A binder for this site had to reconcile several kinds of chemistry. Acidic side chains lay alongside exposed methionine and leucine, with arginine and lysine at other points, and much of the surface was made of loops. Each charged or polar group covered by a binder gives up water and needs something in return.

The target was a transcription factor zinc-finger domain-containing protein from an unclassified Massilia, possibly a single domain of it: MEAYWYKVCPRCDGQGRLVICKRSDNGALFFHCDECEAAWNTAPEIGDPGKVFMGLDIPATRAGMDDIARHGWTQYAKKPYHK

The starting binder was a nanobody: EVQLVESGGGLVQPGGSLRLSCAASGFTDGTYVMSWVRQAPGKGLEWVSYINVRTGRINYADSVKGRFTISRDNSKNTLYLQMNSLRAEDTASYYCARREDGYIIRTVWGQGTLVTVSS

Modelled complex:
């Protein structure tokens, strides 16, 4: 299964990677740190402490390229995620 | 199957210390991040700390830096949170949480342990 990440997480001092994920309940995409669990719904909101939420209790899958392309997010999906 | 059981909560005076334990059974493939998360009465979830048990990387929320220490027993699947210089605002149910990595991202939660900081 292919997955993608966008950039290093600003909340955990670059320790984590922001993986592109898909909510199981409605299919919306979001960015989710694979270390500190910080999440943001859109790329412009990344790093905004007023827009961060905790991804720990959001059921999700890693988003594949079909979902990424359908949502117009291909510009963020430049880095394969192989964690 | 991952299971998490917290212990070590209780009543403590301000300035006191407690050590929480989280006994974990098993790990799945992929990234192994374990977290402490707390919920004060009537409030939302607040992330406290994480450790990546594969790499040893650690970080803390600003509200607890310098007072709390996350650690793990390398010979056991037990996560610890040493809480020093406790304050009334640290009163919360404390949960350990673990991400199960794979195609489906899922978090396993313990049942929590209550910490009350009061005179």
């Amino acid at each position: 299964m292919e997955a993608y990440w966008y950039k290093v997480c600003p909340r955990c001092d670059g320790q984590g990677r922001l993986v592109i994920c898909k909510r199981s309940d409605n299919g919306a995409l979001f960015f989710h740190c694979d270390e500190c669990e910080a999440a943001w719904n859109t790329a412009p909101e990344i790093g905004d402490p007023g827009k961060v939420f905790m991804g720990l209790d959001i059921p999700a899958t890693r988003a594949g390229m079909d979902d990424i392309a359908r949502h117009g997010w291909t510009q963020y999906a430049k880095k394969p995620y192989h964690k | 199957e991952v299971q998490l059981v917290e212990s070590g909560g209780g009543l403590v005076q301000p300035g006191g210390s407690l050590r929480l334990s989280c006994a974990a059974s098993g790990f799945t493939d992929g990234t192994y991040v374990m977290s402490w998360v707390r919920q004060a009465p009537g409030k939302g979830l607040e992330w406290v700390s994480y450790i990546n048990v594969r790499t040893g990387r650690i970080n803390y929320a600003d509200s607890v830096k310098g007072r709390f220490t996350i650690s793990r027993d390398n010979s056991k699947n037990t996560l610890y949170l040493q809480m020093n210089s406790l304050r009334a605002e640290d009163t919360a149910s404390y949960y350990c949480a673990r991400r199960e990595d794979g195609y489906i991202i899922r978090t396993v939660w313990g049942q929590g342990t209550l910490v009350t900081v009061s005179s």

All structures and binding effects here were computed, not measured, and may be mistaken. Residues are numbered sequentially along each chain, without an antibody scheme. Each variant was made from the running best and compared with it.

The first variant changed the binder's isoleucine 105 to serine. In CDR3, Ile105 had packed against target Cys21 and Arg62 and paired its backbone with target Ala60. With serine introduced, the predicted verdict was impairment. No reliable pose emerged. Serine could still offer the backbone bond, so the loss of nonpolar bulk was the likelier cause.

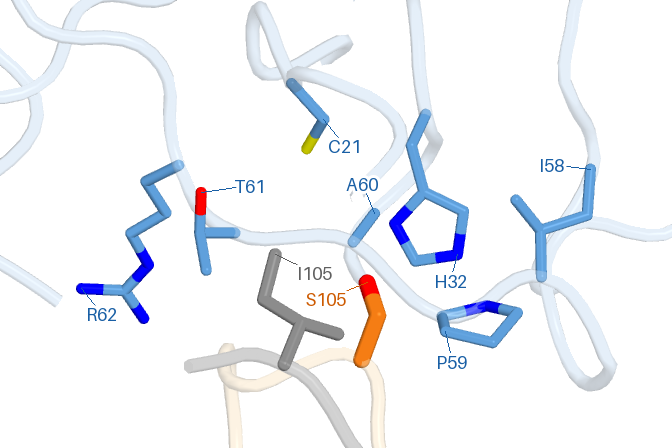
Isoleucine 105 to serine near target Cys21, Ala60 and Arg62, with the old side chain gray, the new one orange and target residues blue. Here and below, any dashes link polar atoms that lie close in one sampled model; the text counts only contacts that most of the models share.

The next variant combined tyrosine 103 to threonine with isoleucine 105 to glutamate. Tyr103, also in CDR3, had rested on target Met1 and Thr61 and paired backbones with target Arg62, while Ile105 lay against target Cys21 and Arg62. The predicted effect was detrimental, and the complex could not be placed with confidence. A charge at a packing position may have been costly, though neither change was isolated.

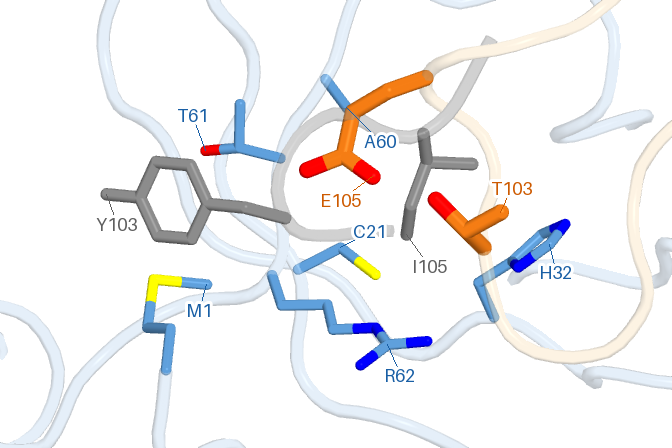
Tyrosine 103 to threonine and isoleucine 105 to glutamate, near target Met1, Cys21 and Arg62.

Glycine 30 to alanine, aspartate 101 to isoleucine and isoleucine 105 to leucine came together. Gly30 in CDR1 had grazed target Lys83, Asp101 in CDR3 had formed a salt bridge with target Arg62, and Ile105 had packed on that same arginine. In this binder, the set reduced predicted binding and left the pose uncertain. Removing the salt bridge was one plausible cause.

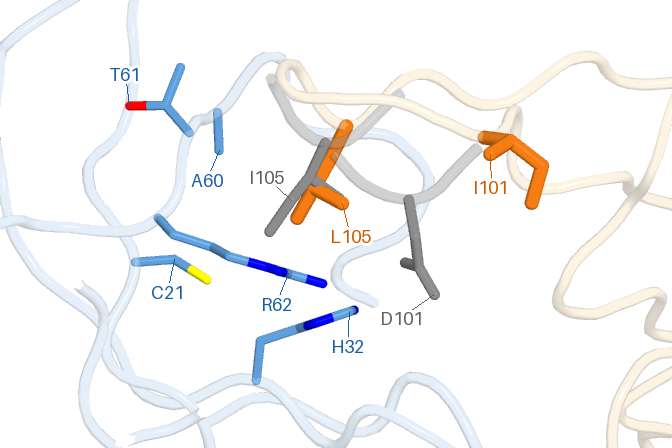
Aspartate 101 to isoleucine and isoleucine 105 to leucine, near target Cys21 and Arg62.

Another variant changed valine 33 to leucine, tyrosine 50 to tryptophan and arginine 99 to lysine. Val33 in CDR1 and Tyr50 in CDR2 had packed on target Glu35, with Tyr50 also touching target Cys36 and hydrogen-bonding to target Gln15. Arg99 in CDR3 had bonded to target His32 and Glu37. The computed verdict was impairment. Without a dependable pose, crowding by the larger side chains could only be suspected.

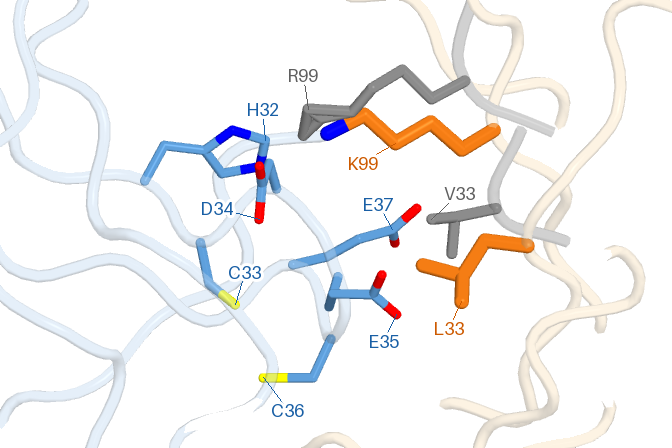
Valine 33 to leucine and arginine 99 to lysine, near target His32, Glu35 and Glu37.

Valine 33 to serine was paired with tyrosine 103 to glutamate. The old side chains had packed on target Glu35 and on target Met1 and Thr61, respectively. The predicted effect was roughly neutral. Ser33 only brushed target Glu35 and Glu37, and Glu103 target Ala60 and Thr61, suggesting that the original packing had contributed little.

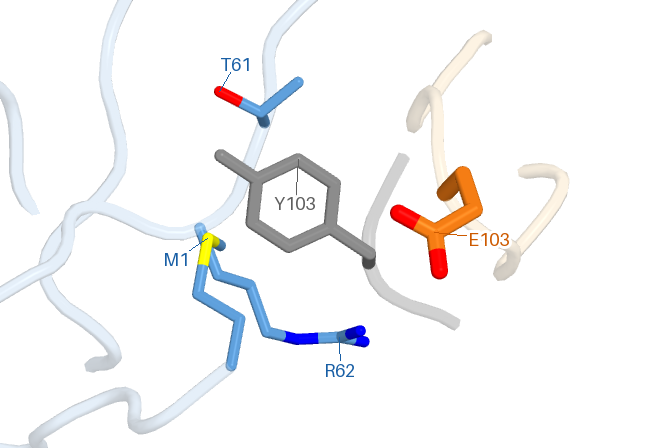
Tyrosine 103 to glutamate beside target Met1, Thr61 and Arg62.

Tyrosine 103 to leucine was then tried alone, replacing the ring that lay on target Met1 and Thr61. This change left predicted binding about the same. Leu103 hardly reached target Thr61, while the binder's Trp47 took over from its Leu45 against target Met54. The aromatic ring appeared dispensable, and the starting design remained the running best.

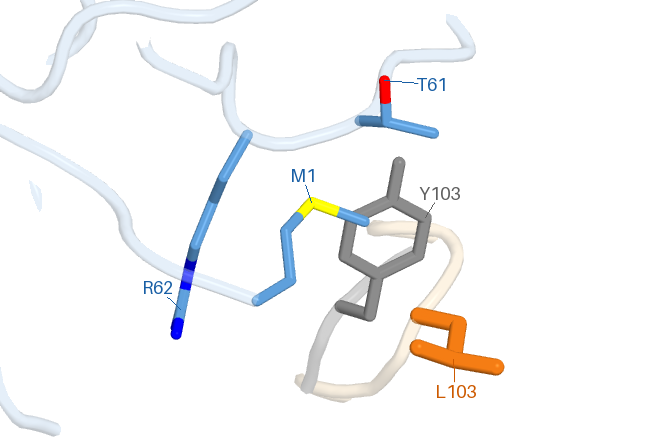
Tyrosine 103 to leucine beside target Met1, Thr61 and Arg62.

Arginine 99 to tyrosine came with isoleucine 105 to glycine. Arg99 had engaged target His32 and Glu37, and Ile105 target Cys21, Ala60 and Arg62. With both introduced, the predicted verdict was impairment, and no clear binding arrangement was found. Stripping away the side chain at 105 might have sufficed, given the serine result.

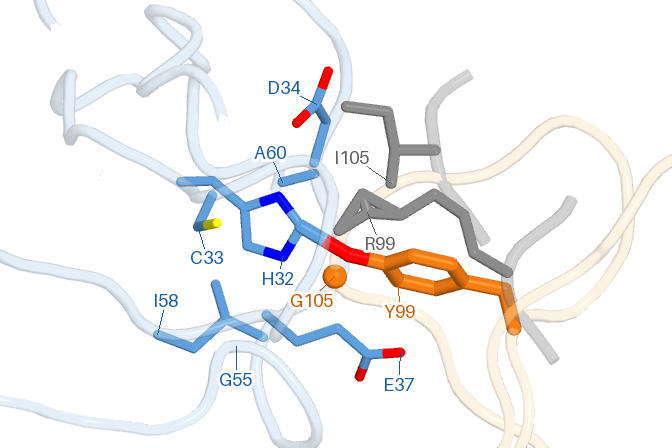
Arginine 99 to tyrosine and isoleucine 105 to glycine, near target His32, Glu37 and Ala60.

In CDR2, one variant changed tyrosine 50 to phenylalanine, asparagine 52 to tyrosine and isoleucine 58 to valine. Tyr50 had hydrogen-bonded to target Gln15 and Asn52 to target Glu35, while Ile58 skimmed target Gln15. The modelled effect was detrimental, with no trustworthy pose. Trading a small amide for a bulky ring beside the glutamate may have hurt, but the changes could not be separated.

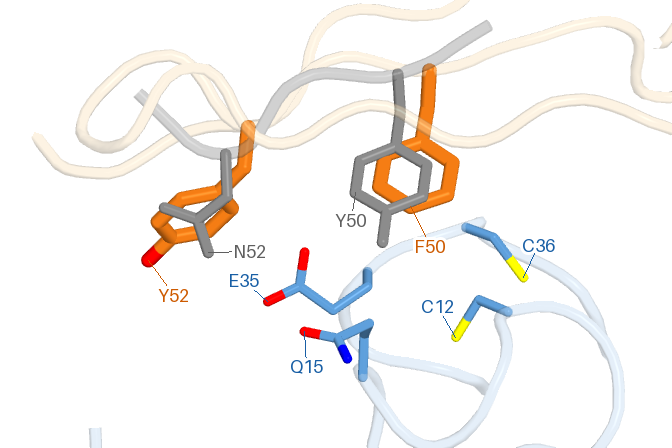
Tyrosine 50 to phenylalanine and asparagine 52 to tyrosine, near target Gln15, Glu35 and Cys36.

Valine 33 to threonine, tyrosine 50 to leucine and isoleucine 105 to methionine followed. Val33 had touched target Glu35, Tyr50 target Gln15, Glu35 and Cys36, and Ile105 target Cys21, Ala60 and Arg62. The trio boosted predicted binding and became the running best. Thr33 hydrogen-bonded to target Glu37, and Leu50 packed on target Cys36 and Glu37. Met105 kept the backbone pairing and lay against target Cys21, His32 and Ala60. Elsewhere, binder Thr55 and Arg57 gained hydrogen bonds to target Glu35 and Gln15. Threonine adds a hydroxyl to a valine-like shape, which probably suited the carboxylate, although credit belonged to the whole set.

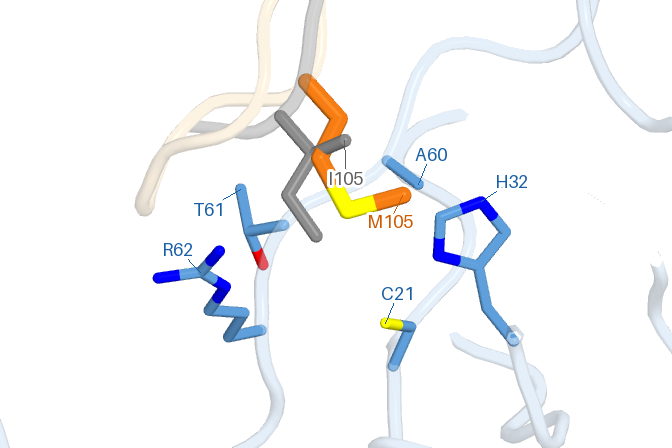
Isoleucine 105 to methionine among target Cys21, His32, Ala60 and Arg62.

On that background, arginine 99 to leucine was combined with tyrosine 103 to glycine. Arg99 had held a salt bridge with target Glu37 and hydrogen bonds to the backbone of target Gly55, Leu56 and Ile58. Tyr103 had lain along target Met1, Thr61 and Arg62. The predicted verdict was improvement, and both changes were carried forward. Leu99 packed on target Glu37 and Leu56, while Gly103 made only glancing contact. Binder Tyr32 gained a bond to the backbone of target Asp34, and binder Arg106 settled on target Pro59. Arginine's bonds may not have repaid the cost of taking its charge out of water.

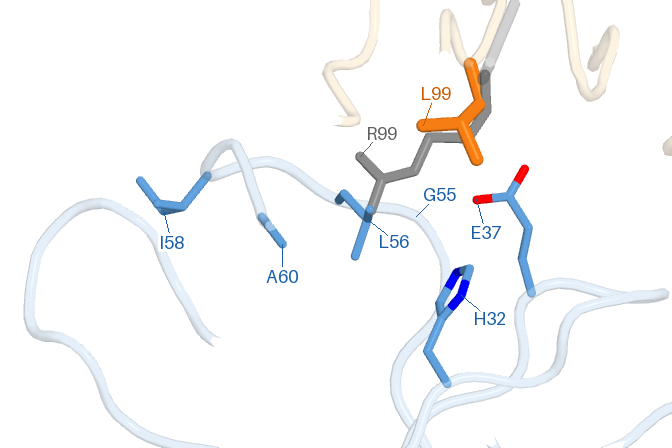
Arginine 99 to leucine near target Glu37, Gly55 and Leu56.

Isoleucine 104 to glutamate altered a CDR3 residue that had only skirted target Ser24, Pro59, Ala60 and Thr61. The predicted effect was favorable, making this the running best. Glu104 hydrogen-bonded to target Ser24 and packed on target Pro59 and Thr61. Binder Thr107 gained backbone pairing with target Leu56, and binder Trp109 a hydrogen bond to target Asp57. Glutamate apparently had both the reach to lie along the surface and a tip able to accept a bond from serine.

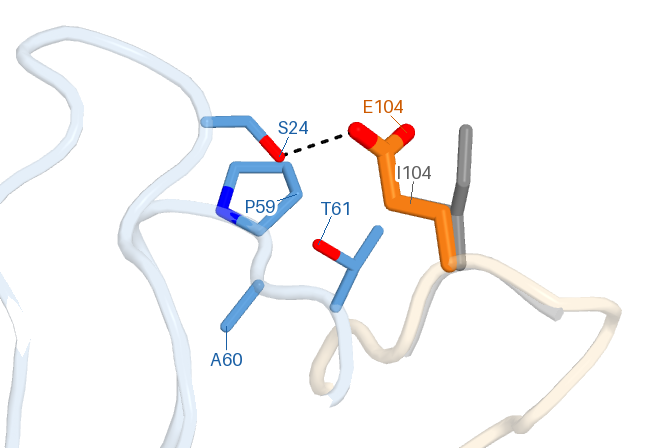
Isoleucine 104 to glutamate beside target Ser24, Pro59 and Thr61.

Glutamate 104 to tyrosine then replaced the side chain bonded to target Ser24 and resting on target Pro59 and Thr61. In this binder, it sharply reduced predicted binding, and the pose became unreliable. Tyrosine can also hydrogen-bond, but its rigid ring probably could not fit the same geometry.

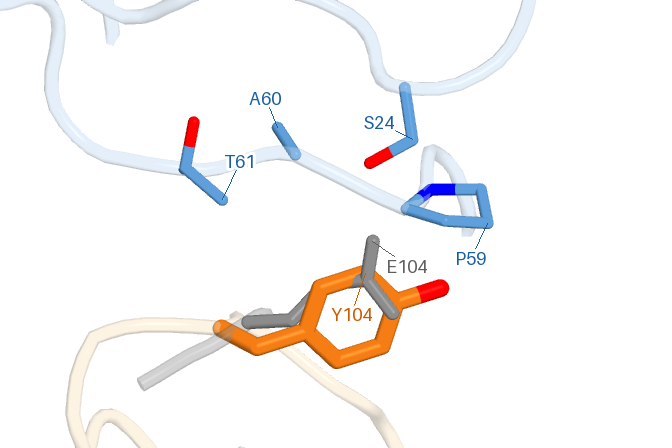
Glutamate 104 to tyrosine beside target Ser24, Pro59 and Thr61.

Threonine 55 to serine was paired with glycine 103 to serine. Thr55 in CDR2 had packed on and hydrogen-bonded to target Glu35, and Gly103 had brushed target Ala60 and Thr61. With these introduced, the computed verdict was improvement, and the variant became the running best. Ser55 kept the hydrogen bond without the packing, and Ser103 scarcely touched target Thr61. The contacts did not explain the gain.

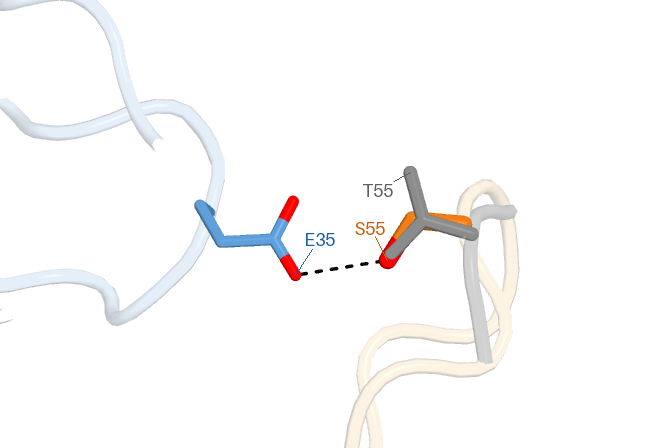
Threonine 55 to serine beside target Glu35.

Arginine 57 to phenylalanine came with isoleucine 58 to threonine, both in CDR2. Arg57 had formed a salt bridge with target Glu35 and a hydrogen bond with target Gln15, whereas Ile58 had no lasting contact. The predicted effect was strongly detrimental. Phe57 packed on both target residues but could bond with neither, and Thr58 stayed clear. Binder Thr33 also lost its hold on target Glu37. The lost polar contacts were a possible cause.

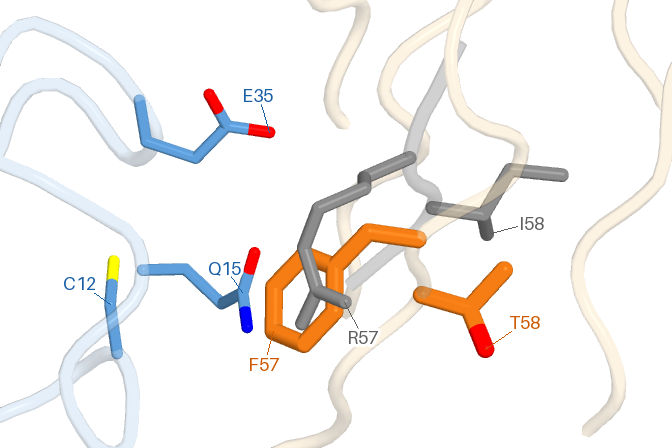
Arginine 57 to phenylalanine and isoleucine 58 to threonine, near target Cys12, Gln15 and Glu35.

Isoleucine 58 to threonine was next combined with leucine 99 to arginine and glutamate 104 to isoleucine. Ile58 had stood apart from the target, Leu99 had packed on target Glu37 and Leu56, and Glu104 had bonded to target Ser24. Together they greatly reduced predicted binding. Arg99 regained its salt bridge with target Glu37 but left target Leu56, and Ile104 retained only packing on target Pro59. The restored salt bridge evidently did not offset the losses, though the reversal at 104 may have caused much of the drop.

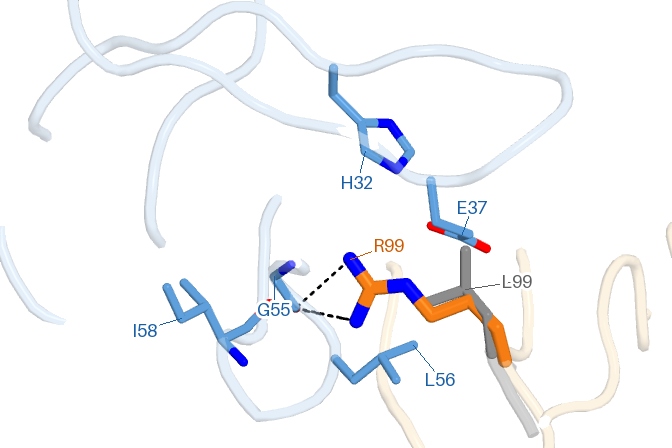
Leucine 99 to arginine near target Glu37, Gly55 and Leu56.

Threonine 33 to histidine and leucine 50 to arginine replaced two residues packed on target Glu37. Thr33 had also hydrogen-bonded to it, and Leu50 had touched target Cys36. The predicted verdict was severe impairment. His33 barely met target Asp34, Arg50 formed a salt bridge with target Glu35, and binder Tyr32 lost contact with target Asp34. The larger side chains seemed to disturb a close fit that the new charge pair could not replace.

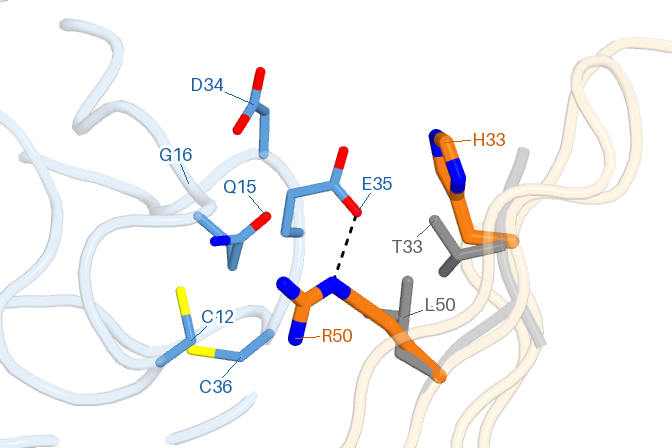
Threonine 33 to histidine and leucine 50 to arginine near target Asp34, Glu35 and Cys36, with the old binder laid onto the new pose.

Threonine 31 to valine joined arginine 57 to phenylalanine and isoleucine 58 to threonine. Of the old residues, only Arg57 had steadily touched the target, at Gln15 and Glu35. The modelled effect was about neutral, and the running best was retained. Phe57 spread across target Cys12, Gln15, Glu35 and Cys36, while Val31 and Thr58 made no stable contact. Broader packing might have compensated, but the contacts did not reveal why a change at 31 would matter.

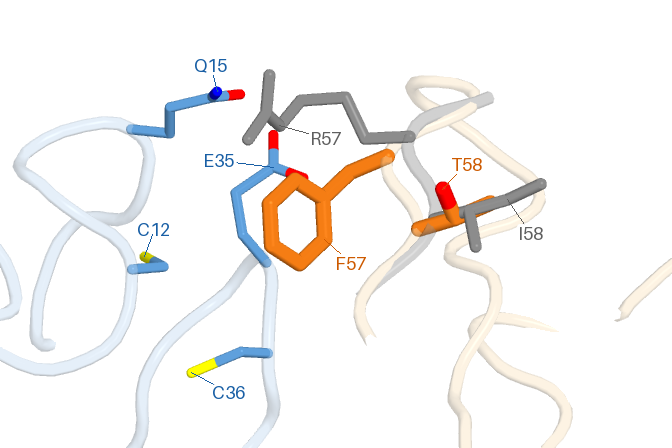
Arginine 57 to phenylalanine and isoleucine 58 to threonine, near target Cys12, Gln15, Glu35 and Cys36.

Arginine 57 to phenylalanine was also tested alone, replacing the partner of target Gln15 and Glu35. In this binder, it markedly reduced predicted binding. The ring showed the same broad packing, so that packing could not account for the previous tolerance. Binder Tyr32 lost its bond to target Asp34, and binder Leu50 slipped off target Glu37. Arginine appeared the safer choice, with the cost of replacing it depending on whether surrounding contacts survived.

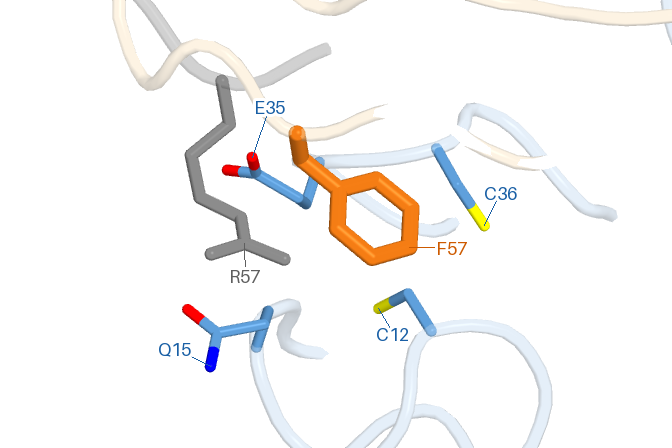
Arginine 57 to phenylalanine near target Cys12, Gln15, Glu35 and Cys36.

Threonine 33 to leucine was paired with aspartate 101 to leucine. Thr33 had hydrogen-bonded to target Glu37, and Asp101 had formed salt bridges with target Arg62 and Lys83. With both introduced, the predicted verdict was substantial impairment. Leu33 merely packed on target Glu37, Leu101 found no steady partner, and binder Arg57 lost target Gln15. Depriving charged target groups of their partners probably hurt, though the share of each change was unknown.

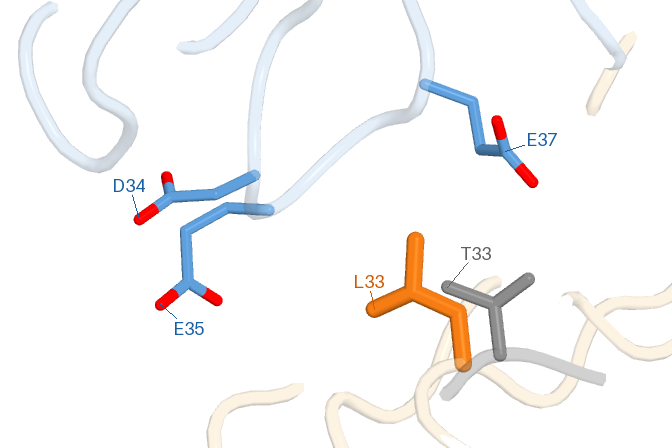
Threonine 33 to leucine near target Asp34, Glu35 and Glu37.

The best design overall was the one that introduced serine at 55 and 103, and it also carried Thr33, Leu50, Leu99, Glu104 and Met105. It had a confidently modelled interface and was predicted to bind far better than the start.

Its sequence was: EVQLVESGGGLVQPGGSLRLSCAASGFTDGTYTMSWVRQAPGKGLEWVSLINVRSGRINYADSVKGRFTISRDNSKNTLYLQMNSLRAEDTASYYCARLEDGSEMRTVWGQGTLVTVSS

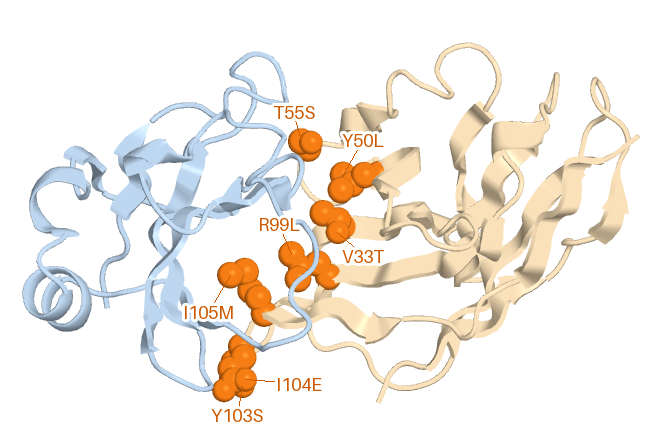
The whole final complex, with the target pale blue, the binder pale orange and side chains that differ from the start as orange spheres.

The predictions favored well-placed polar partners along the target's acidic stretch. Binder Thr33 supplied a compact hydroxyl for target Glu37, binder Asn52, Ser55 and Arg57 surrounded target Glu35, and binder Tyr32 met target Asp34. Moderately sized nonpolar side chains suited binder positions 50 and 99, against target Cys36, Glu37 and Leu56, while framework Trp47 covered target Met54.

In CDR3, the predictions favored an acid at 101 for target Arg62 and Lys83, glutamate at 104 for target Ser24, and nonpolar bulk at 105, where methionine served. The backbones of binder residues 105 and 107 paired with target Ala60 and Leu56, and position 103 tolerated varied side chains. The models argued against serine at 105, tyrosine at 104 and, in most settings, phenylalanine at 57. Less certainly, since these changes came in combinations, they disfavored bulk at 33, loss of the acid at 101, and arginine at 50 or 99, even where it formed a salt bridge.